Scientist: The target is a DUF503 domain-containing protein from Acidobacteriota: MYVGIGILDLHLPWATDLKARRRVVRGLVDRVHARHRISIAETGDPGLPQRAQLGVAVVSGREDEVERMLQAVLDAADDVAEATVLDWSTRILEEEPS

The starting nanobody, numbered sequentially, is: QVQLQESGGGLVQAGGSLRLSCAASGTVYRIGNMGWYRQAPGKEREFVATINTRGITLYADSVKGRFTISRDNAKNTVYLQMNSLKPEDTAVYYCAVAAIGPGDPGDVYIYWGQGTQVTVSS

Structure prediction before any mutation:
């Protein structure tokens, strides 16, 4: 069993208020959820309107499927015109049931 | 520090075309999103277009289909091709550049150009 973990750090330079920020973040989350069974949620401090951090978790019996799902999150983020990816940190953990 | 060099403004008749350029230079770690804003006399600065590092674009409704934003990442330059110009497009046009400074995570900055006048006569 493989568990994929990702932390996505975004700059939203044109977001002038929290409403604009929420729209951009919600749109990204919705795009990911429309195509994948991936856990994704905001995990950073929401008091910074031009910054957003999203946490990602995925599980599969196949490592290559975990890699593909993590890549899909990055690809979705790169398709947001109003955002720049500052950092994308991932790791994959192998866990075997006893 | 980022320096912005804007060019391409001027006077043109309605229906004409202009191309704006804005080159970013300096000791910044990375250039992020780039865009164009404009301000007509007596009005607030308004969004025109933006393009991210992957080339994904967004336009204000008032310019869709007439304006095209593009960028050259090797030159850190953003362009605005303005076609079918109308007198309502008359404004000072500003390029805006988001940049990431050195560090981890690097600080983020927004730089604005000095502005270039675009005048569309009827």
């Amino acid at each position: 069993m493989y568990v994929g973990i990702g932390i996505l750090d975004l700059h939203l330079p044109w977001a002038t208020d929290l409403k604009a920020r929420r729209r951009v973040v919600r749109g990204l989350v919705d795009r990911v959820h429309a195509r994948h069974r991936i856990s994704i949620a905001e995990t950073g401090d929401p008091g910074l309107p031009q910054r957003a951090q999203l946490g990602v978790a995925v599980v599969s019996g196949r490592e290559d499927e975990v890699e593909r799902m993590l890549q899909a999150v990055l690809d979705a983020a790169d398709d947001v015109a109003e955002a720049t990816v500052l950092d994308w940190s991932t790791r994959i953990l192998e866990e075997e049931p006893s | 520090q980022v320096q912005l060099q804007e060019s391409g403004g001027g006077l043109v008749q309605a229906g004409g075309s202009l191309r704006l350029s804005c080159a970013a230079s300096g000791t910044v770690y990375r250039i992020g999103n780039m865009g164009w804003y404009r301000q007509a006399p007596g009005k607030e600065r308004e969004f025109v277009a933006t393009i991210n590092t992957r080339g994904i674009t967004l336009y204000a409704d008032s310019v869709k289909g007439r304006f095209t934003i593009s960028r050259d990442n090797a030159k850190n330059t953003v362009y605005l091709q303005m076609n079918s110009l109308k007198p309502e497009d008359t404004a000072v046009y500003y390029c805006a550049v988001a940049a990431i400074g050195p560090g981890d995570p690097g600080d983020v900055y927004i730089y604005w150009g000095q502005g270039t006048q675009v005048t569309v006569s009827s």

Colleague: Every structure and binding change here is a computed prediction, unconfirmed by measurement.

Scientist: Give me a call on G32D, N52D and L58Y together: keep, cut, or indifferent? In CDR1, G32 grazes target T84. In CDR2, N52 hydrogen-bonds to the target backbone at D78 and V80 and touches A81, while L58 rests against target E82.

Colleague: Cut; predicted binding worsens sharply, and no reliable pose emerges. Added negative charge near the target's acidic D78, D79 and E82 may be unwelcome, but the three effects can't be separated.

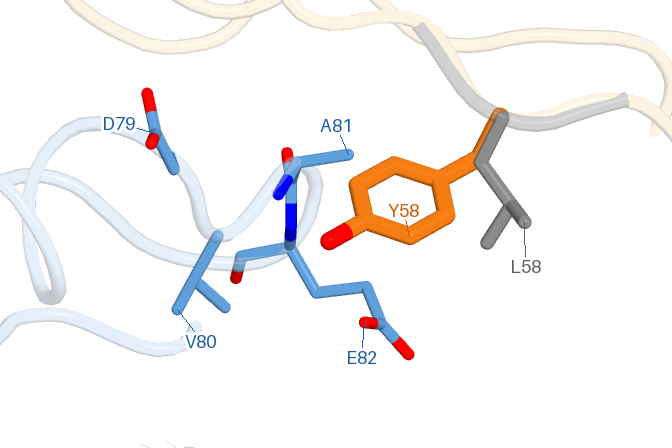
L58Y on the earlier pose, with the old side chain gray, the new one orange and target D79, V80, A81 and E82 blue. Only one of the repeated predictions is pictured each time, with dashes for its possible hydrogen bonds; the text counts only contacts that most of the models share.

Scientist: Evaluate the effect of T50M on predicted affinity. This CDR2 threonine lies against target W14 and hydrogen-bonds to it.

Colleague: Predicted affinity decreases greatly, and the binder's placement becomes uncertain. Methionine lacks the hydroxyl for that bond and probably crowds the tryptophan.

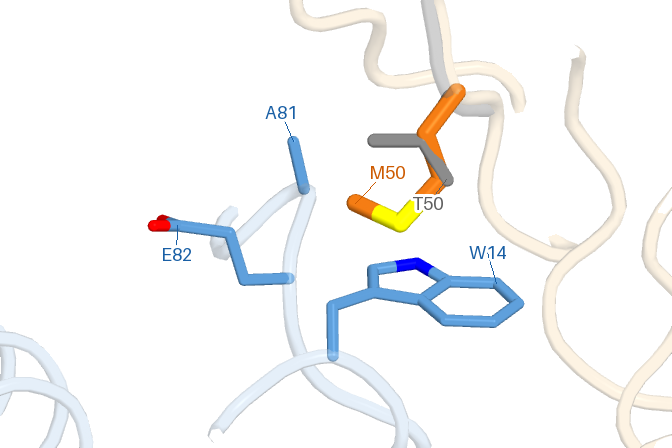
T50M on the earlier pose, beside target W14, A81 and E82.

Scientist: G32P replaces the glycine that skims target T84. Is this variant predicted to bind more tightly than the starting design?

Colleague: No, it is predicted to bind far less tightly, with no dependable pose. Proline may deny CDR1 a backbone shape that glycine allows.

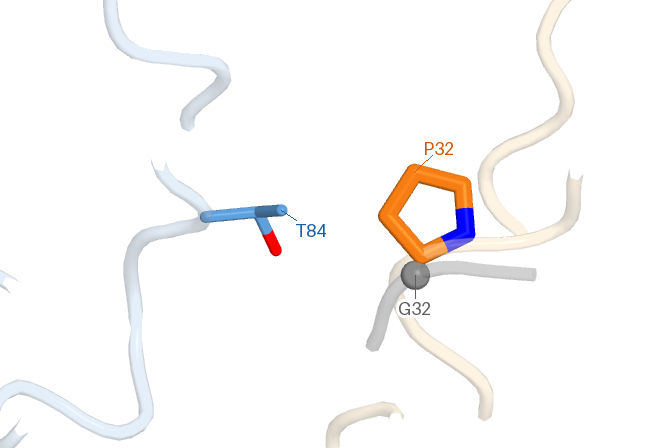
G32P near target T84.

Scientist: Gain, loss or no change from G32D, R54N and A96L? G32 borders target T84, CDR2's R54 forms a salt bridge with target D78, and CDR3's A96 touches target W14.

Colleague: A large predicted loss, without a settled complex. Asparagine cannot keep the salt bridge and leucine may be too bulky, though the aspartate could also contribute.

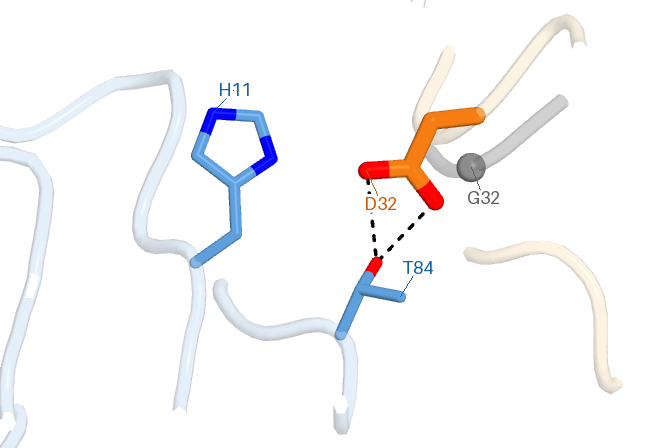
G32D near target H11 and T84.

Scientist: Keep, cut, or indifferent on I56V? This CDR2 isoleucine sits against target D79 and A81.

Colleague: Keep; predicted binding improves, making this the current lead. Valine touches the same residues, so the contacts don't explain the gain. Perhaps the shorter branched side chain fits more easily.

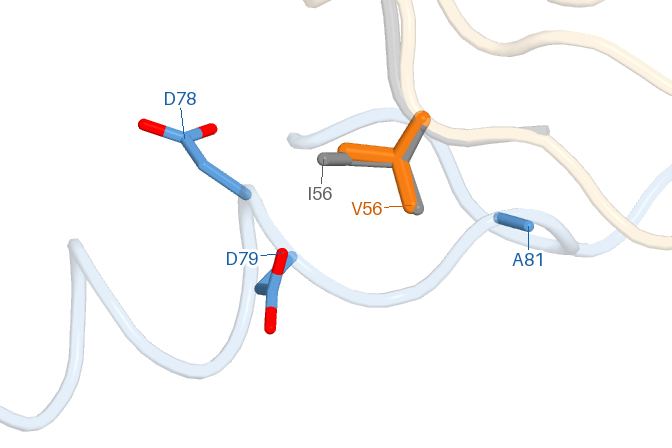
I56V beside target D78, D79 and A81.

Scientist: Evaluate I51Y, G106Y and V108A. CDR2's I51 brushes target A81. In CDR3, G106 brushes target R51, and V108 contacts target H11 and L86.

Colleague: Computed affinity falls steeply. Y106 gains hydrogen bonds to target D9 and R51, but Y51 finds no stable partner, A108 loses target L86, and binder R30 loses a hydrogen bond to the target's V85 backbone. Lost hydrophobic packing or poorly accommodated tyrosines may outweigh the new bonds.

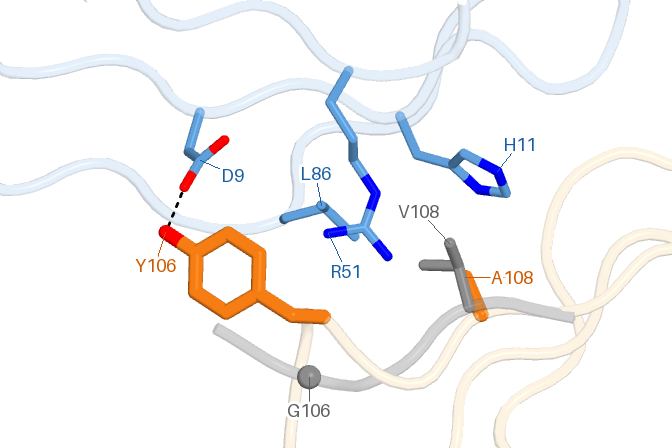
G106Y and V108A with target D9, H11, R51 and L86.

Scientist: Is the L58I, I100F, I110V variant expected to bind more tightly than the current lead? L58 meets target E82. In CDR3, I100 covers target T84 and L86, and I110 meets target P13.

Colleague: No, much less tightly in the prediction, with no clear docking position. All three remain hydrophobic, which suggests that shape matters at one or more of these sites.

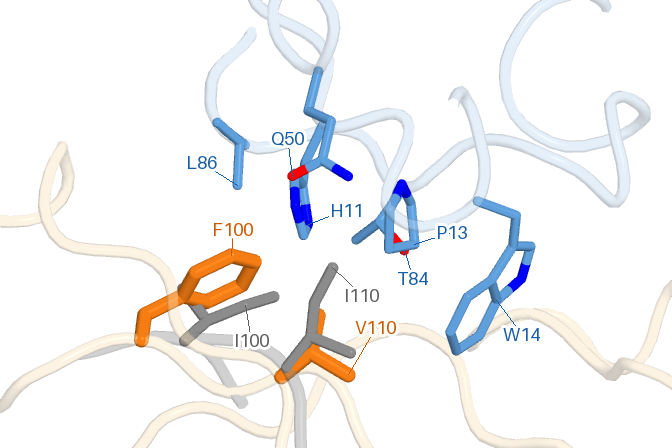
I100F and I110V among target H11, P13, W14, T84 and L86.

Scientist: Gain, loss or no change from G103T? This CDR3 glycine has no lasting target contact.

Colleague: Essentially no predicted change, so the current lead stays. Threonine finds no steady partner either. Binder R30's bond to target V85 disappears, suggesting that it is dispensable.

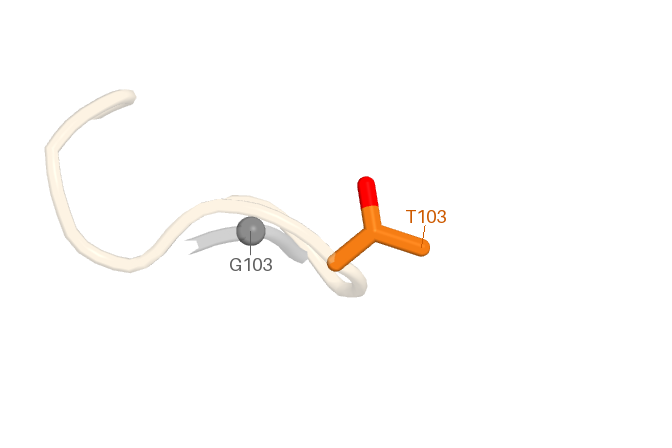
G103T, with no target residue close enough to draw.

Scientist: Your call on N33T, T53S and V97T? CDR1's N33 touches target P13 and W14 and hydrogen-bonds to T84 and the E82 backbone. CDR2's T53 and CDR3's V97 only graze target T84 and W14, respectively.

Colleague: Cut; modelled binding is much worse, and the pose is unresolved. Threonine may be too short to replace N33's bonds, though that substitution isn't isolated.

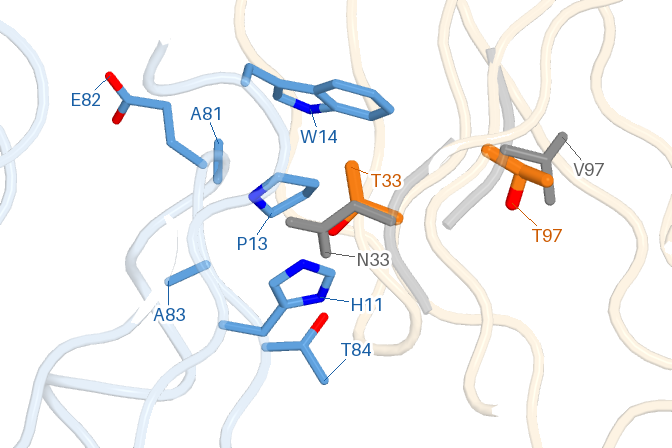
N33T and V97T on the earlier pose, near target P13, W14, E82 and T84.

Scientist: How do R30W, N33V and A96V affect computed affinity? CDR1's R30 bonds to the target's V85 backbone, N33 bonds to target E82 and T84, and both N33 and A96 touch target W14.

Colleague: Expected affinity drops sharply, with no trustworthy pose. Valine at 33 cannot form side-chain hydrogen bonds, a plausible cause, although added bulk at 30 or 96 could matter too.

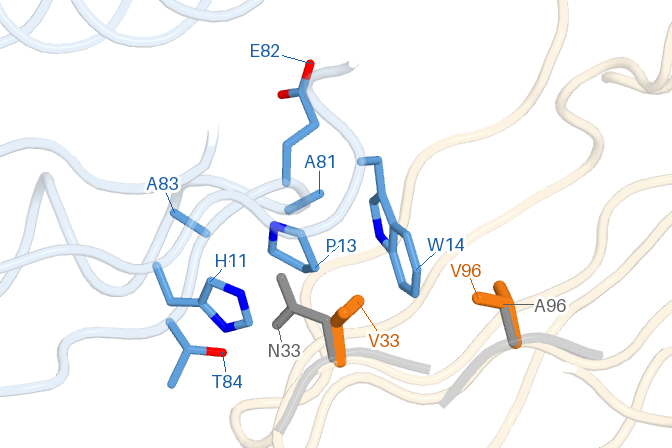
N33V and A96V on the earlier pose, near target P13, W14, E82 and T84.

Scientist: Is I100N predicted to tighten binding? The isoleucine lies across target T84 and L86.

Colleague: No, predicted binding is far weaker, and the binder can't be placed reliably. A polar amide is probably a poor partner for the target's leucine.

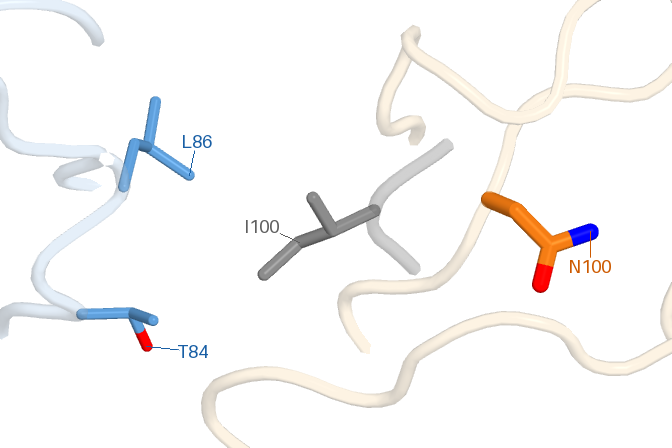
I100N on the earlier pose, beside target T84 and L86.

Scientist: Gain, loss or no change from V97L, where the valine hardly reaches target W14?

Colleague: A large computed loss, with no convincing pose. So faint a contact doesn't explain it; leucine might disturb the base of CDR3.

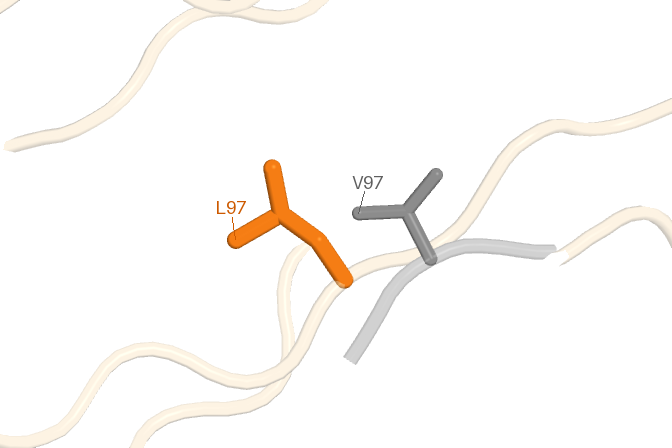
V97L, with no target residue within drawing range.

Scientist: Keep, cut, or indifferent on V108I? The valine nestles against target H11 and L86.

Colleague: Cut; predicted binding worsens. Isoleucine keeps target H11 but trades L86 for R51. The variant containing V108A also loses that leucine contact, so valine may be the size that fits.

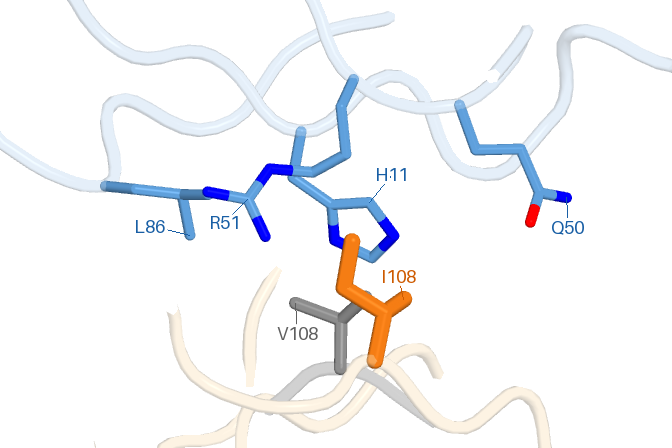
V108I with target H11, Q50, R51 and L86.

Scientist: Evaluate N52F, replacing the asparagine that bonds to the target backbone at D78 and V80.

Colleague: Predicted affinity decreases greatly, leaving no well-defined complex. Phenylalanine cannot make those bonds, and its ring probably doesn't fit so near the backbone.

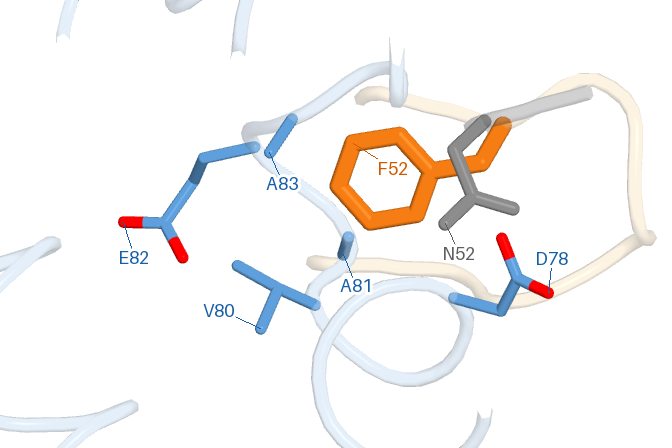
N52F on the earlier pose, near target D78, V80 and A81.

Scientist: Does combining N33E, N52W and A96L give tighter predicted binding? N33 bonds to target E82 and T84, N52 bonds to target D78 and V80, and A96 touches target W14.

Colleague: No, modelled binding is far weaker, in a different pose. E33 forms a salt bridge with target R51 and hydrogen bonds with P46 and L48. W52 meets target R51 and Q53, and L96 meets target L48. These contacts apparently fail to make up for the original arrangement.

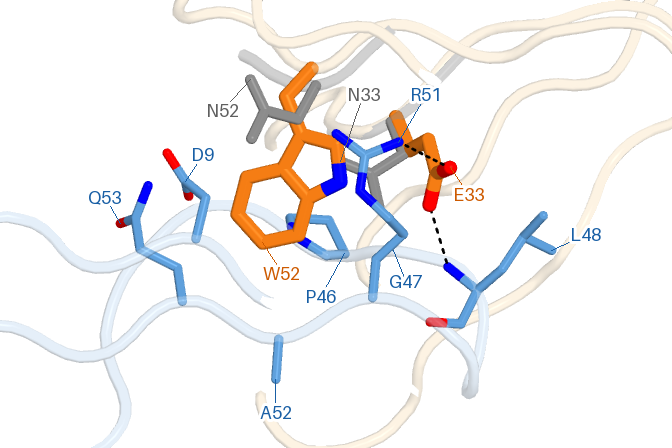
N33E and N52W near target P46, L48, R51 and Q53, with the old binder laid onto the new pose.

Scientist: Gain, loss or no change from A96G, A98D and G103T, all in CDR3? A96 touches target W14, A98 touches target P13, and G103 has no steady partner.

Colleague: A predicted gain, and all three join I56V in the current lead. D98 hydrogen-bonds to target H11 and T84 while still touching P13, and G96 only skims target W14. Binder N33 gains bonds to target A83 and T84, binder P105 reaches target L86, and binder R30 releases target V85. Aspartate pairing with polar neighbours is a plausible reason, perhaps helped by room from glycine. G103T alone looks neutral, but neither of the others is isolated.

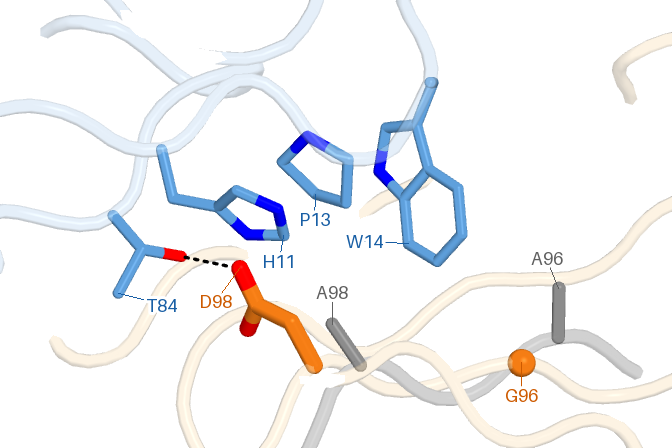
A98D and A96G with target H11, P13, W14 and T84.

Scientist: Give me a call on N33S. N33 now rests on target P13 and W14, bonds to the A81 and A83 backbone, and uses its own backbone to bond to T84.

Colleague: Cut; predicted binding is far worse. Serine bonds to target A83 and T84 but loses A81, P13 and W14. Packing against target T84 also shifts from binder D98 to I100. Serine seems too small to span both target segments.

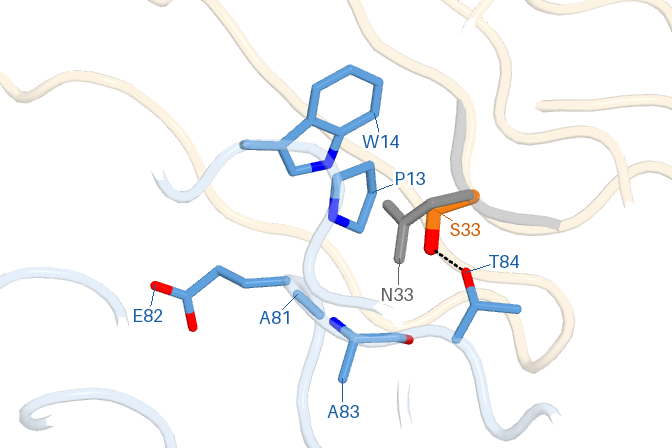
N33S among target P13, W14, A81, A83 and T84.

Scientist: Which design comes out best overall?

Colleague: The one carrying I56V, A96G, A98D and G103T, which has a confidently modelled interface and is predicted to bind far better than the start: QVQLQESGGGLVQAGGSLRLSCAASGTVYRIGNMGWYRQAPGKEREFVATINTRGVTLYADSVKGRFTISRDNAKNTVYLQMNSLKPEDTAVYYCGVDAIGPTDPGDVYIYWGQGTQVTVSS

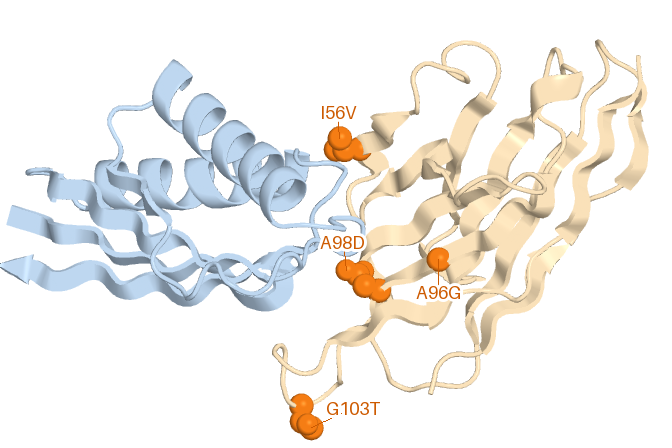
The final complex, with the target pale blue, the binder pale orange and side chains that differ from the start as orange spheres.

Scientist: What does this target want from a binder?

Colleague: The predictions favor compact polar side chains with the reach to hydrogen-bond. Binder N33 and N52 engage the target backbone between D78 and T84, binder T50 bonds to target W14, and binder D98 links target H11 and T84. Binder R54 supplies a positive charge for target D78, though its contribution isn't isolated.

Around these, they favor closely fitted hydrophobic residues: V56 against target D79 and A81, I100 and V108 against target L86, and I110 against target H11 and P13. The binder's framework aromatics Y37 and W112 meet target W14, with position 96 kept small nearby.

They disfavor replacing either asparagine, enlarging binder positions 50, 97 or 108, making 100 polar, or putting proline at 32. New contacts toward target R51 bring no predicted benefit in variants that give up target L86 or the original pose.